# A nanobody against a HicB family antitoxin

The starting design was a nanobody (VHH) modelled against a type II toxin-antitoxin system HicB family antitoxin from a Patescibacteria bacterium.

Target sequence: MTNNLNLNLSVSIFKEGKYFIAYSSALDISTAGKTFEESKKRFNEVVQIFFEETSKKGKLEETLSNLGWQKIKQQWSPPTFISHIQEEIRVQVPA

Starting design: QVQLQESGGGLVQAGDSLRLSCTTSGSSFSLFNMGWFRQAPGEEREFGASIRTDGRTNYADSVKGRFTISRDNAKNTVYLQMNSLKAEDTAVYYCAASLRASGFRAENALYWGQGTQVTVSS

In silico complex, binder last:
């Protein structure tokens, strides 16, 4: 028996060296692909594994709570995504 | 289902080298960050080394410079090359797999192997 969950997650994709990294702060999950499209595909795969395995281990609710998810009207909601911004920050670094 | 199987442990002398292998079942190996932990008798599992899906590595200070972690996605295998072994390295070594981005900790591992014993006599 399968439960279908349709999740809308914010995913950041950025480049580190030759790899495209897909990251979700809501799940604390990342993966890498050699192309943008591969990283998106692999990210969907790792999200599927995350939910399957944490559910099988009976750890899904504890894990989501520790990641800041909330159960509202008997459904889990991720932490609310507000914004992505880039800031210029000036720091003094000892020489 | 992913299953991890360690091999390569044994009894060696201080100063010797040993290479551990951990092979995964299934086709999802390349999606996981892989790591090695160790546990001495009466102690908690201790992080040793990890390797991300993009190949970046991290090491505990106690093994840095002596141990090298590597992975071969075509063979679904992660390796730990242990050089200049010390009596303090005596432990059961466990392979682990994780999807978590924020550091590789024992409580975040999704799968564990059964362990392989490494004994270093002086």
């Amino acid at each position: 028996m399968t439960n279908n969950l349709n999740l809308n997650l914010s995913v950041s994709i950025f480049k580190e060296g030759k790899y495209f990294i897909a990251y979700s702060s809501a799940l604390d999950i990342s993966t890498a692909g050699k192309t943008f499209e591969e990283s998106k595909k692999r990210f969907n795969e790792v999200v599927q594994i995350f939910f399957e395995e944490t559910s099988k281990k009976g750890k899904l609710e504890e894990t989501l709570s520790n990641l800041g998810w909330q159960k509202i009207k008997q459904q889990w909601s991720p932490p609310t995504f507000i914004s992505h911004i880039q800031e210029e920050i000036r720091v003094q670094v000892p020489a | 289902q992913v299953q991890l199987q360690e091999s390569g442990g044994g009894l060696v002398q201080a100063g010797d080298s040993l290479r551990l292998s951990c092979t995964t079942s299934g086709s999802s190996f390349s999606l996981f960050n892989m790591g090695w932990f160790r546990q001495a008798p009466g102690e908690e599992r201790e992080f040793g080394a990890s390797i991300r899906t993009d190949g970046r590595t991290n090491y505990a200070d106690s093994v840095k410079g002596r141990f090298t972690i590597s992975r071969d996605n075509a063979k679904n295998t992660v390796y730990l090359q242990m050089n200049s072994l010390k009596a303090e390295d005596t432990a059961v070594y466990y392979c682990a797999a994780s999807l978590r981005a924020s550091g590789f900790r024992a409580e975040n591992a999704l799968y564990w192997g059964q362990g392989t014993q490494v004994t270093v006599s002086s």

All structures and binding changes here were computed, and none was measured in the lab. Numbering is sequential along each chain rather than by an antibody scheme.

CDR3 lay along the target's strand at Asp28 and Ile29 and reached its helical face at Val46, Ile49, Phe50, Glu53 and Lys57. CDR1 met the same face around Arg42, while CDR2 sat by target Glu16. Each design was made from the best one so far, called the template, and compared with it. Replacements are always in the binder.

## The helical face

L31Y+L110V changed Leu31, which rested on target Arg42 and Val46, and Leu110, which lay against target Glu53 and hydrogen-bonded through its backbone to Lys57. The pair was not predicted to move binding. Tyr31 added target Ile49 and a hydrogen bond to Glu45, but Val110 only grazed its partners, and binder Phe32 and Leu99 lost some packing. Gains and losses may have cancelled, and the template stayed.

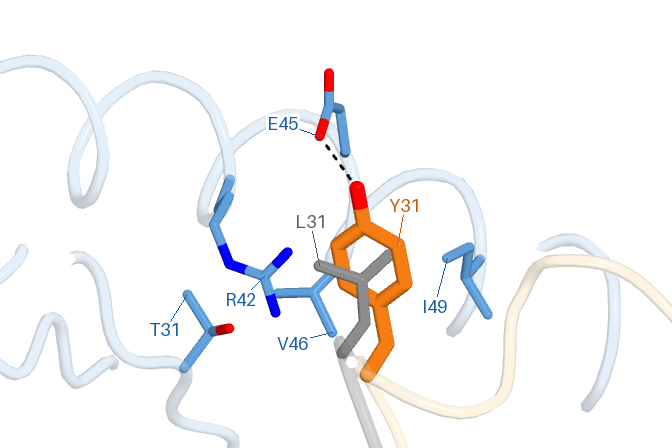
L31Y near target Arg42, Glu45, Val46 and Ile49, with the old side chain gray, the new one orange and target residues blue. The close-ups each come from a single predicted structure, whose polar contacts are dashed; the discussion ignores those that don't recur across predictions.

L110K+Y111T replaced Leu110 along with Tyr111, which touched and hydrogen-bonded to target Glu53. The binder ended up with worse predicted binding and could not be placed reliably. Lysine near target Lys57 or the missing ring might have been responsible.

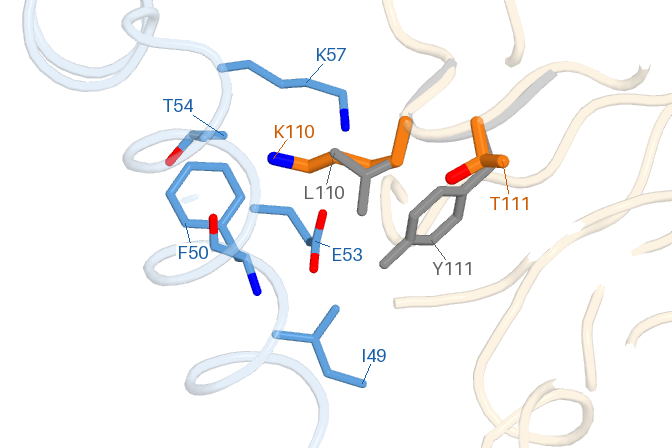
L110K+Y111T laid onto the earlier design's pose, near target Glu53 and Lys57.

L31E+A101G altered Leu31 on the helix and Ala101, which nestled against target Tyr23 and Ile29 and paired backbones with Asp28. One would expect this variant to bind more weakly than the template. Its pose was uncertain, though both replacements removed nonpolar surface that had been in contact.

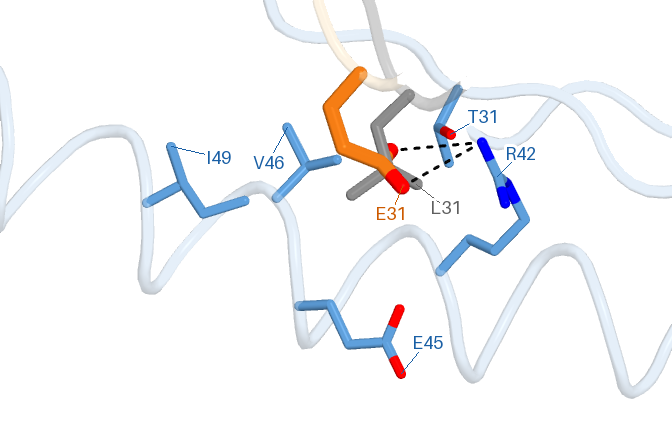
L31E near target Arg42, Glu45, Val46 and Ile49.

## CDR2 and the helix contacts

R52K shortened an arginine that only brushed target Ile21. The prediction was that it left binding unchanged, so it was not kept. Lys52 found no lasting partner, suggesting that this side chain contributed little.

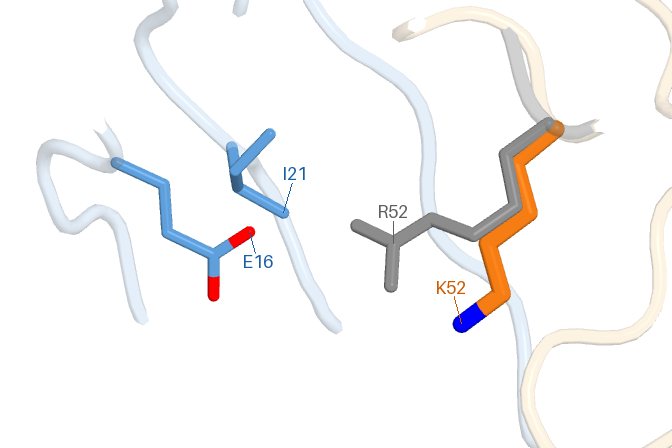
R52K near target Glu16 and Ile21.

Y111E exchanged the tyrosine on target Glu53 for an acid. It tended to leave modelled binding alone and was not adopted. Glu111 formed a salt bridge with target Lys57, and the backbone of binder Gln1 bonded to Glu53. These perhaps offset the loss of the tyrosine's contacts, Leu110's bond to Lys57 and Phe32's contact with target Ile49.

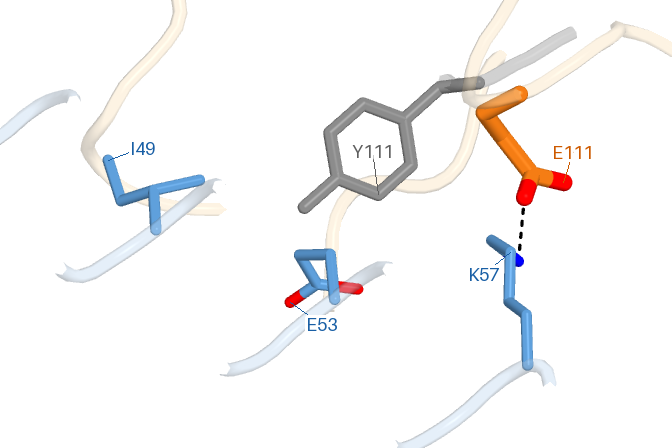
Y111E near target Ile49, Glu53 and Lys57.

L31W enlarged the leucine on target Arg42 and Val46. Predicted association seemed to hold, and the template remained. Trp31 also covered target Glu45 and Ile49, and its backbone bonded to Thr31. Binder Leu99 gained target Ile29 and a backbone bond to Ser30 but left Ile49, while Leu110 came off Glu53. The ring apparently rearranged the interface without net benefit.

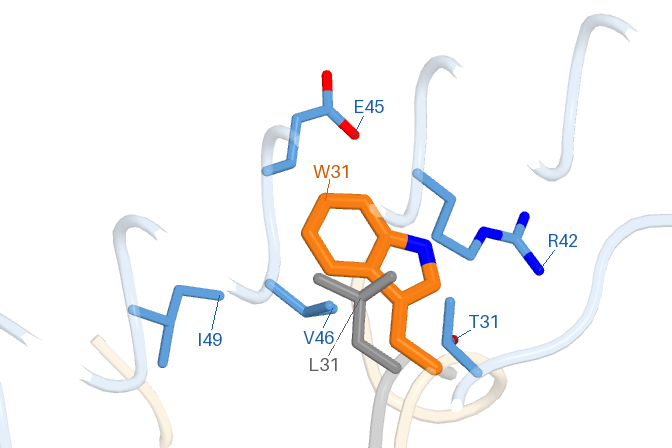
L31W near target Thr31, Arg42, Glu45, Val46 and Ile49.

D54L+L110H replaced Asp54, close to the like charge of target Glu16, and Leu110, beside target Glu53 and Lys57. The combination was predicted to impair binding. With no dependable pose, neither replacement could be singled out, but removing the charge pairing was evidently not enough here.

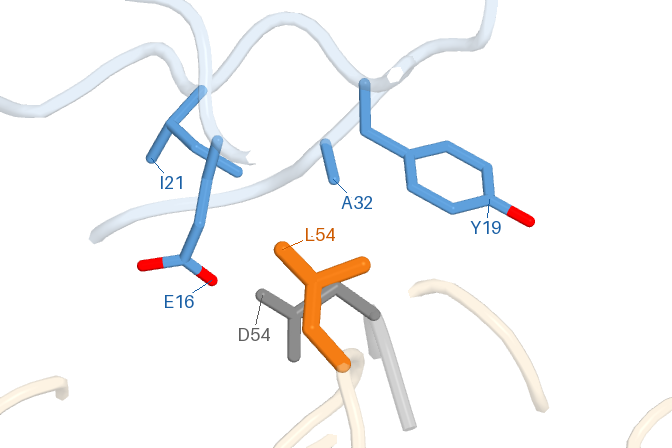
D54L near target Glu16, Tyr19, Ile21 and Ala32.

As for L31D, again at the leucine on target Arg42 and Val46, the binder ended up with weaker computed binding. No convincing pose emerged. Despite the nearby arginine, a short acid probably suits this patch poorly, since it cannot cover Val46 and may repel target Glu45.

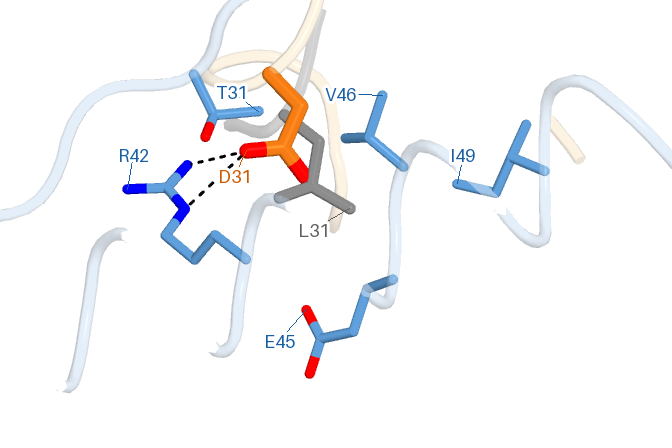
L31D near target Arg42, Glu45 and Val46.

## Along the target's strands

D54G removed the acidic side chain near target Glu16. This design was expected to bind more tightly and became the template. Gly54 lightly touched target Tyr19, Ile21 and Ala32. Binder Thr53 gained a hydrogen bond to the backbone of target Ala32, Leu31 a backbone bond to target Thr31, and Leu99 contact with target Ile29. Shedding both charge and bulk probably let the loops settle against the strand.

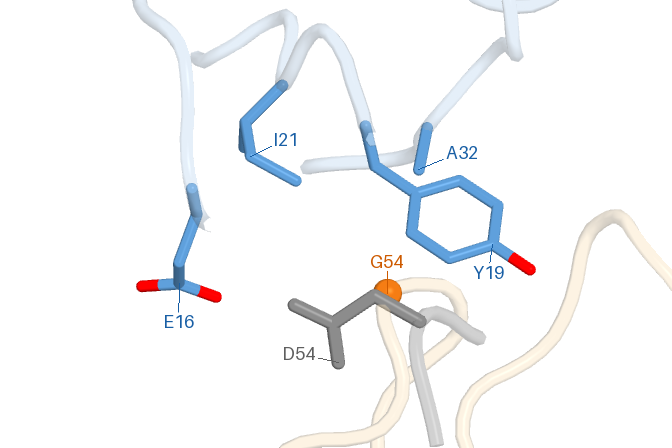
D54G near target Glu16, Tyr19, Ile21 and Ala32.

N33H+L99V changed Asn33, which hardly reached target Ser30, and Leu99, which sat among target Ile29, Val46, Ile49 and Phe50 and paired backbones with Ser30. The pair strengthened predicted binding greatly, and both were carried forward. His33 lay against target Ser30 and hydrogen-bonded to its side chain and backbone. Val99 kept all the leucine's partners except Ile49, while binder Thr53 gained packing with target Thr31, and Ala101 with target Asp28. A closer fit along the strand is plausible, although neither replacement was tested alone.

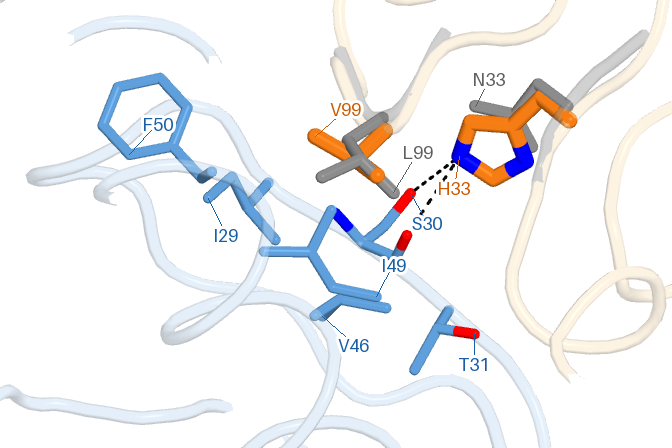
N33H+L99V near target Ile29, Ser30, Val46 and Phe50.

Consider G54Y+A109D, at the glycine skimming target Tyr19, Ile21 and Ala32 and an alanine just reaching target Lys57. Modelled binding became far worse. Tyr54 met target Tyr19 and Ala32 and bonded to Arg42, but binder Thr53 lost its hold on target Thr31 and Ala32, and Asp109 had no stable partner. The ring may have propped CDR2 away, though the aspartate could share the blame.

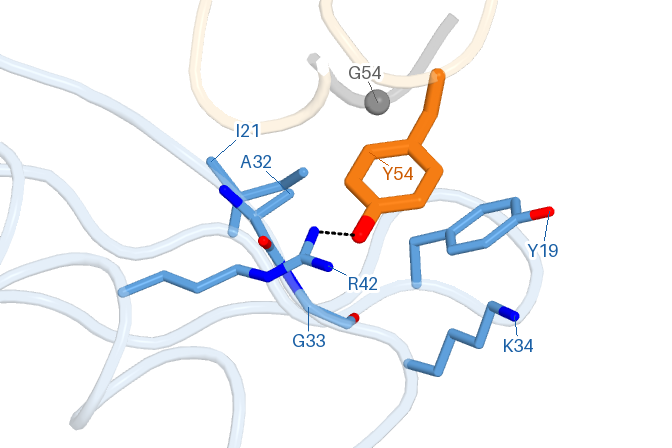
G54Y near target Tyr19, Ile21, Ala32 and Arg42.

A101P replaced the alanine that touched target Tyr23, Asp28 and Ile29 and paired backbones with Asp28. Predicted association seemed to deteriorate sharply. Pro101 kept the packing and added target Ser30, but the backbone bond vanished, as did a bond to Asp28 from each of binder Arg100 and Ser102. Proline lacks a backbone NH and restricts loop shape, which likely broke this network.

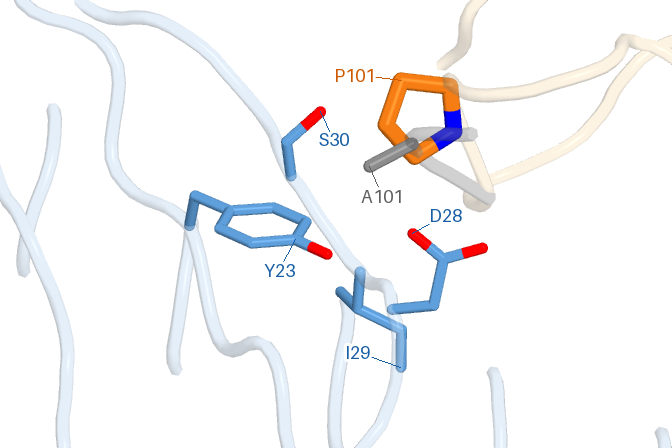
A101P near target Tyr23, Asp28, Ile29 and Ser30.

T53W enlarged the threonine that leaned on target Thr31 and bonded to the backbone of Ala32. It was predicted to impair binding severely. Trp53 spread over target Tyr19, Ile21, Ser30, Thr31 and Ala32 without that bond. The broader contact suggests no explanation by itself, but the ring may have been too bulky for a close approach.

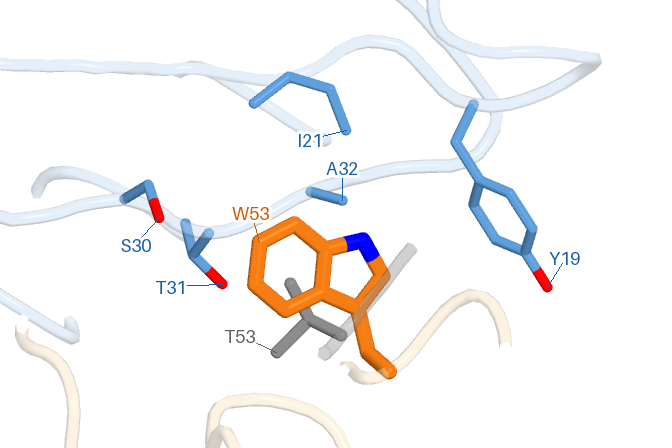
T53W near target Tyr19, Ile21, Ser30, Thr31 and Ala32.

As for T53A, which trimmed that same threonine on target Thr31 and Ala32, the binder ended up with better predicted binding. This became the template. Ala53 still touched target Thr31 but made no hydrogen bond. Contacts alone did not explain the gain, though together with the tryptophan result it suggested that small size mattered more than the bond.

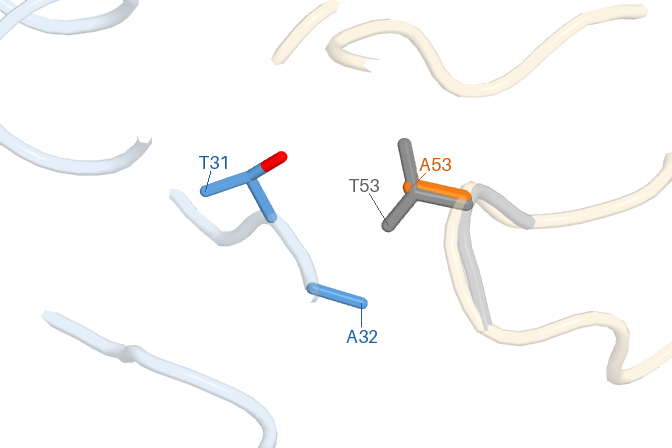
T53A near target Thr31 and Ala32.

## The polar anchors and the rim

H33L+R100S replaced His33, bonded to target Ser30, and Arg100, which lay against target Asp28, formed a salt bridge with it and bonded to its backbone. One would expect weaker binding than the template's. Leu33 made no persistent contact, while Ser100 and the backbone of binder Ala101 hydrogen-bonded to Asp28. These bonds apparently could not make up for losing the histidine's contacts and the salt bridge together.

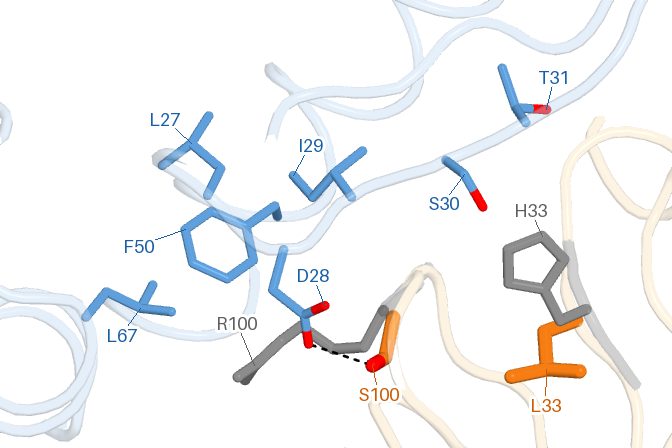
H33L+R100S near target Asp28, Ile29 and Ser30.

G54V put a branched side chain where glycine had skimmed target Tyr19, Ile21 and Ala32. The prediction was that it weakened binding greatly. Val54 pressed against target Tyr19 and Ile21, and binder Ala53 lost target Thr31. This echoed the tyrosine design and suggested that the position needs clearance or glycine's backbone freedom.

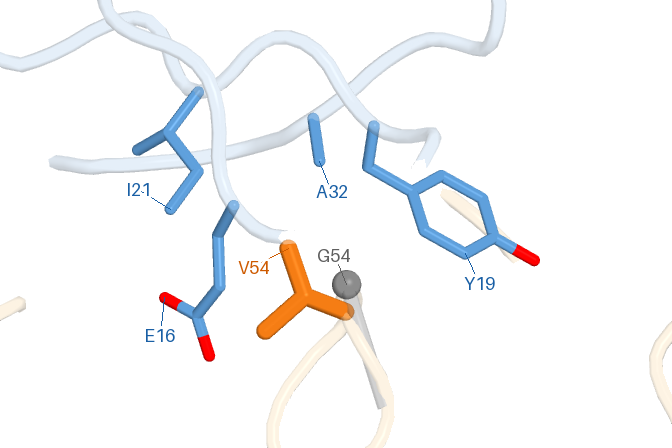
G54V near target Glu16, Tyr19, Ile21 and Ala32.

Consider L110D+Y111M, at the residues sharing target Glu53, with Leu110 also bonded to Lys57. Computed binding fell steeply. Asp110 retained the leucine's contacts, whereas Met111 had no consistent partner. An acid beside Glu53 may have been costly, and so may losing the tyrosine without the compensating salt bridge seen with Y111E.

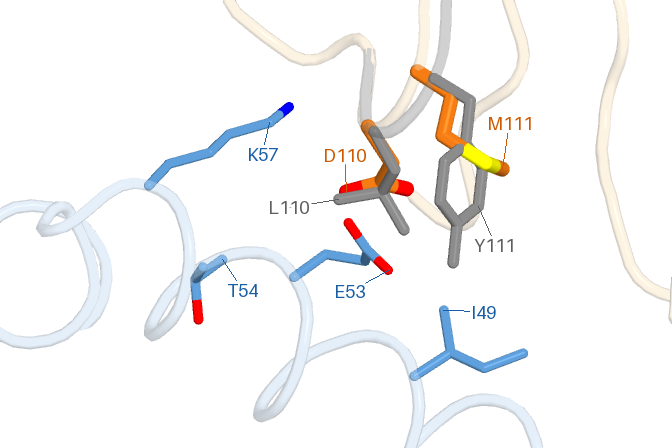
L110D+Y111M near target Glu53 and Lys57.

## What the target wants

The best design was N33H+T53A+D54G+L99V, predicted to bind far better than the start, with a confidently modelled interface.

Final design: QVQLQESGGGLVQAGDSLRLSCTTSGSSFSLFHMGWFRQAPGEEREFGASIRAGGRTNYADSVKGRFTISRDNAKNTVYLQMNSLKAEDTAVYYCAASVRASGFRAENALYWGQGTQVTVSS

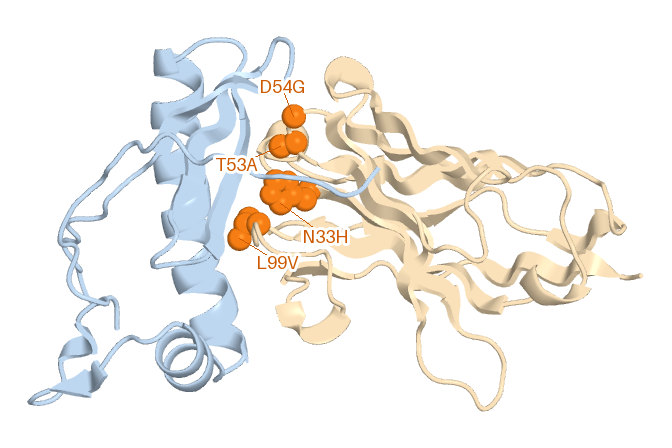
The final complex, with the target pale blue, the binder pale orange and side chains that differ from the start as orange spheres.

The predictions favor a close fit along the target's strand from Asp28 to Ala32. Binder Val99 and Ala101 paired backbones with it, His33 bonded to target Ser30, and Arg100 and Ser102 held target Asp28. Histidine at 33 and a compact hydrophobic residue at 99 were favored as a pair. Position 100 appears to suit a positive side chain, and 101 a small residue with a free backbone NH.

In CDR2, the models favor alanine at 53 and glycine at 54, with Arg56 retained to pair with target Glu16. On the helical face, they favor leucine at 31, where aromatics were tolerated without gain. Binder Phe32 covered target Ile49, and nothing tried improved on Leu110 and Tyr111 beside target Glu53 and Lys57.

The predictions argue against acids at 31, bulk at 53 or 54, and proline at 101. Larger side chains often touched more of this target without improving predicted binding, so preserving the strand's backbone bonds appears to matter more than adding surface.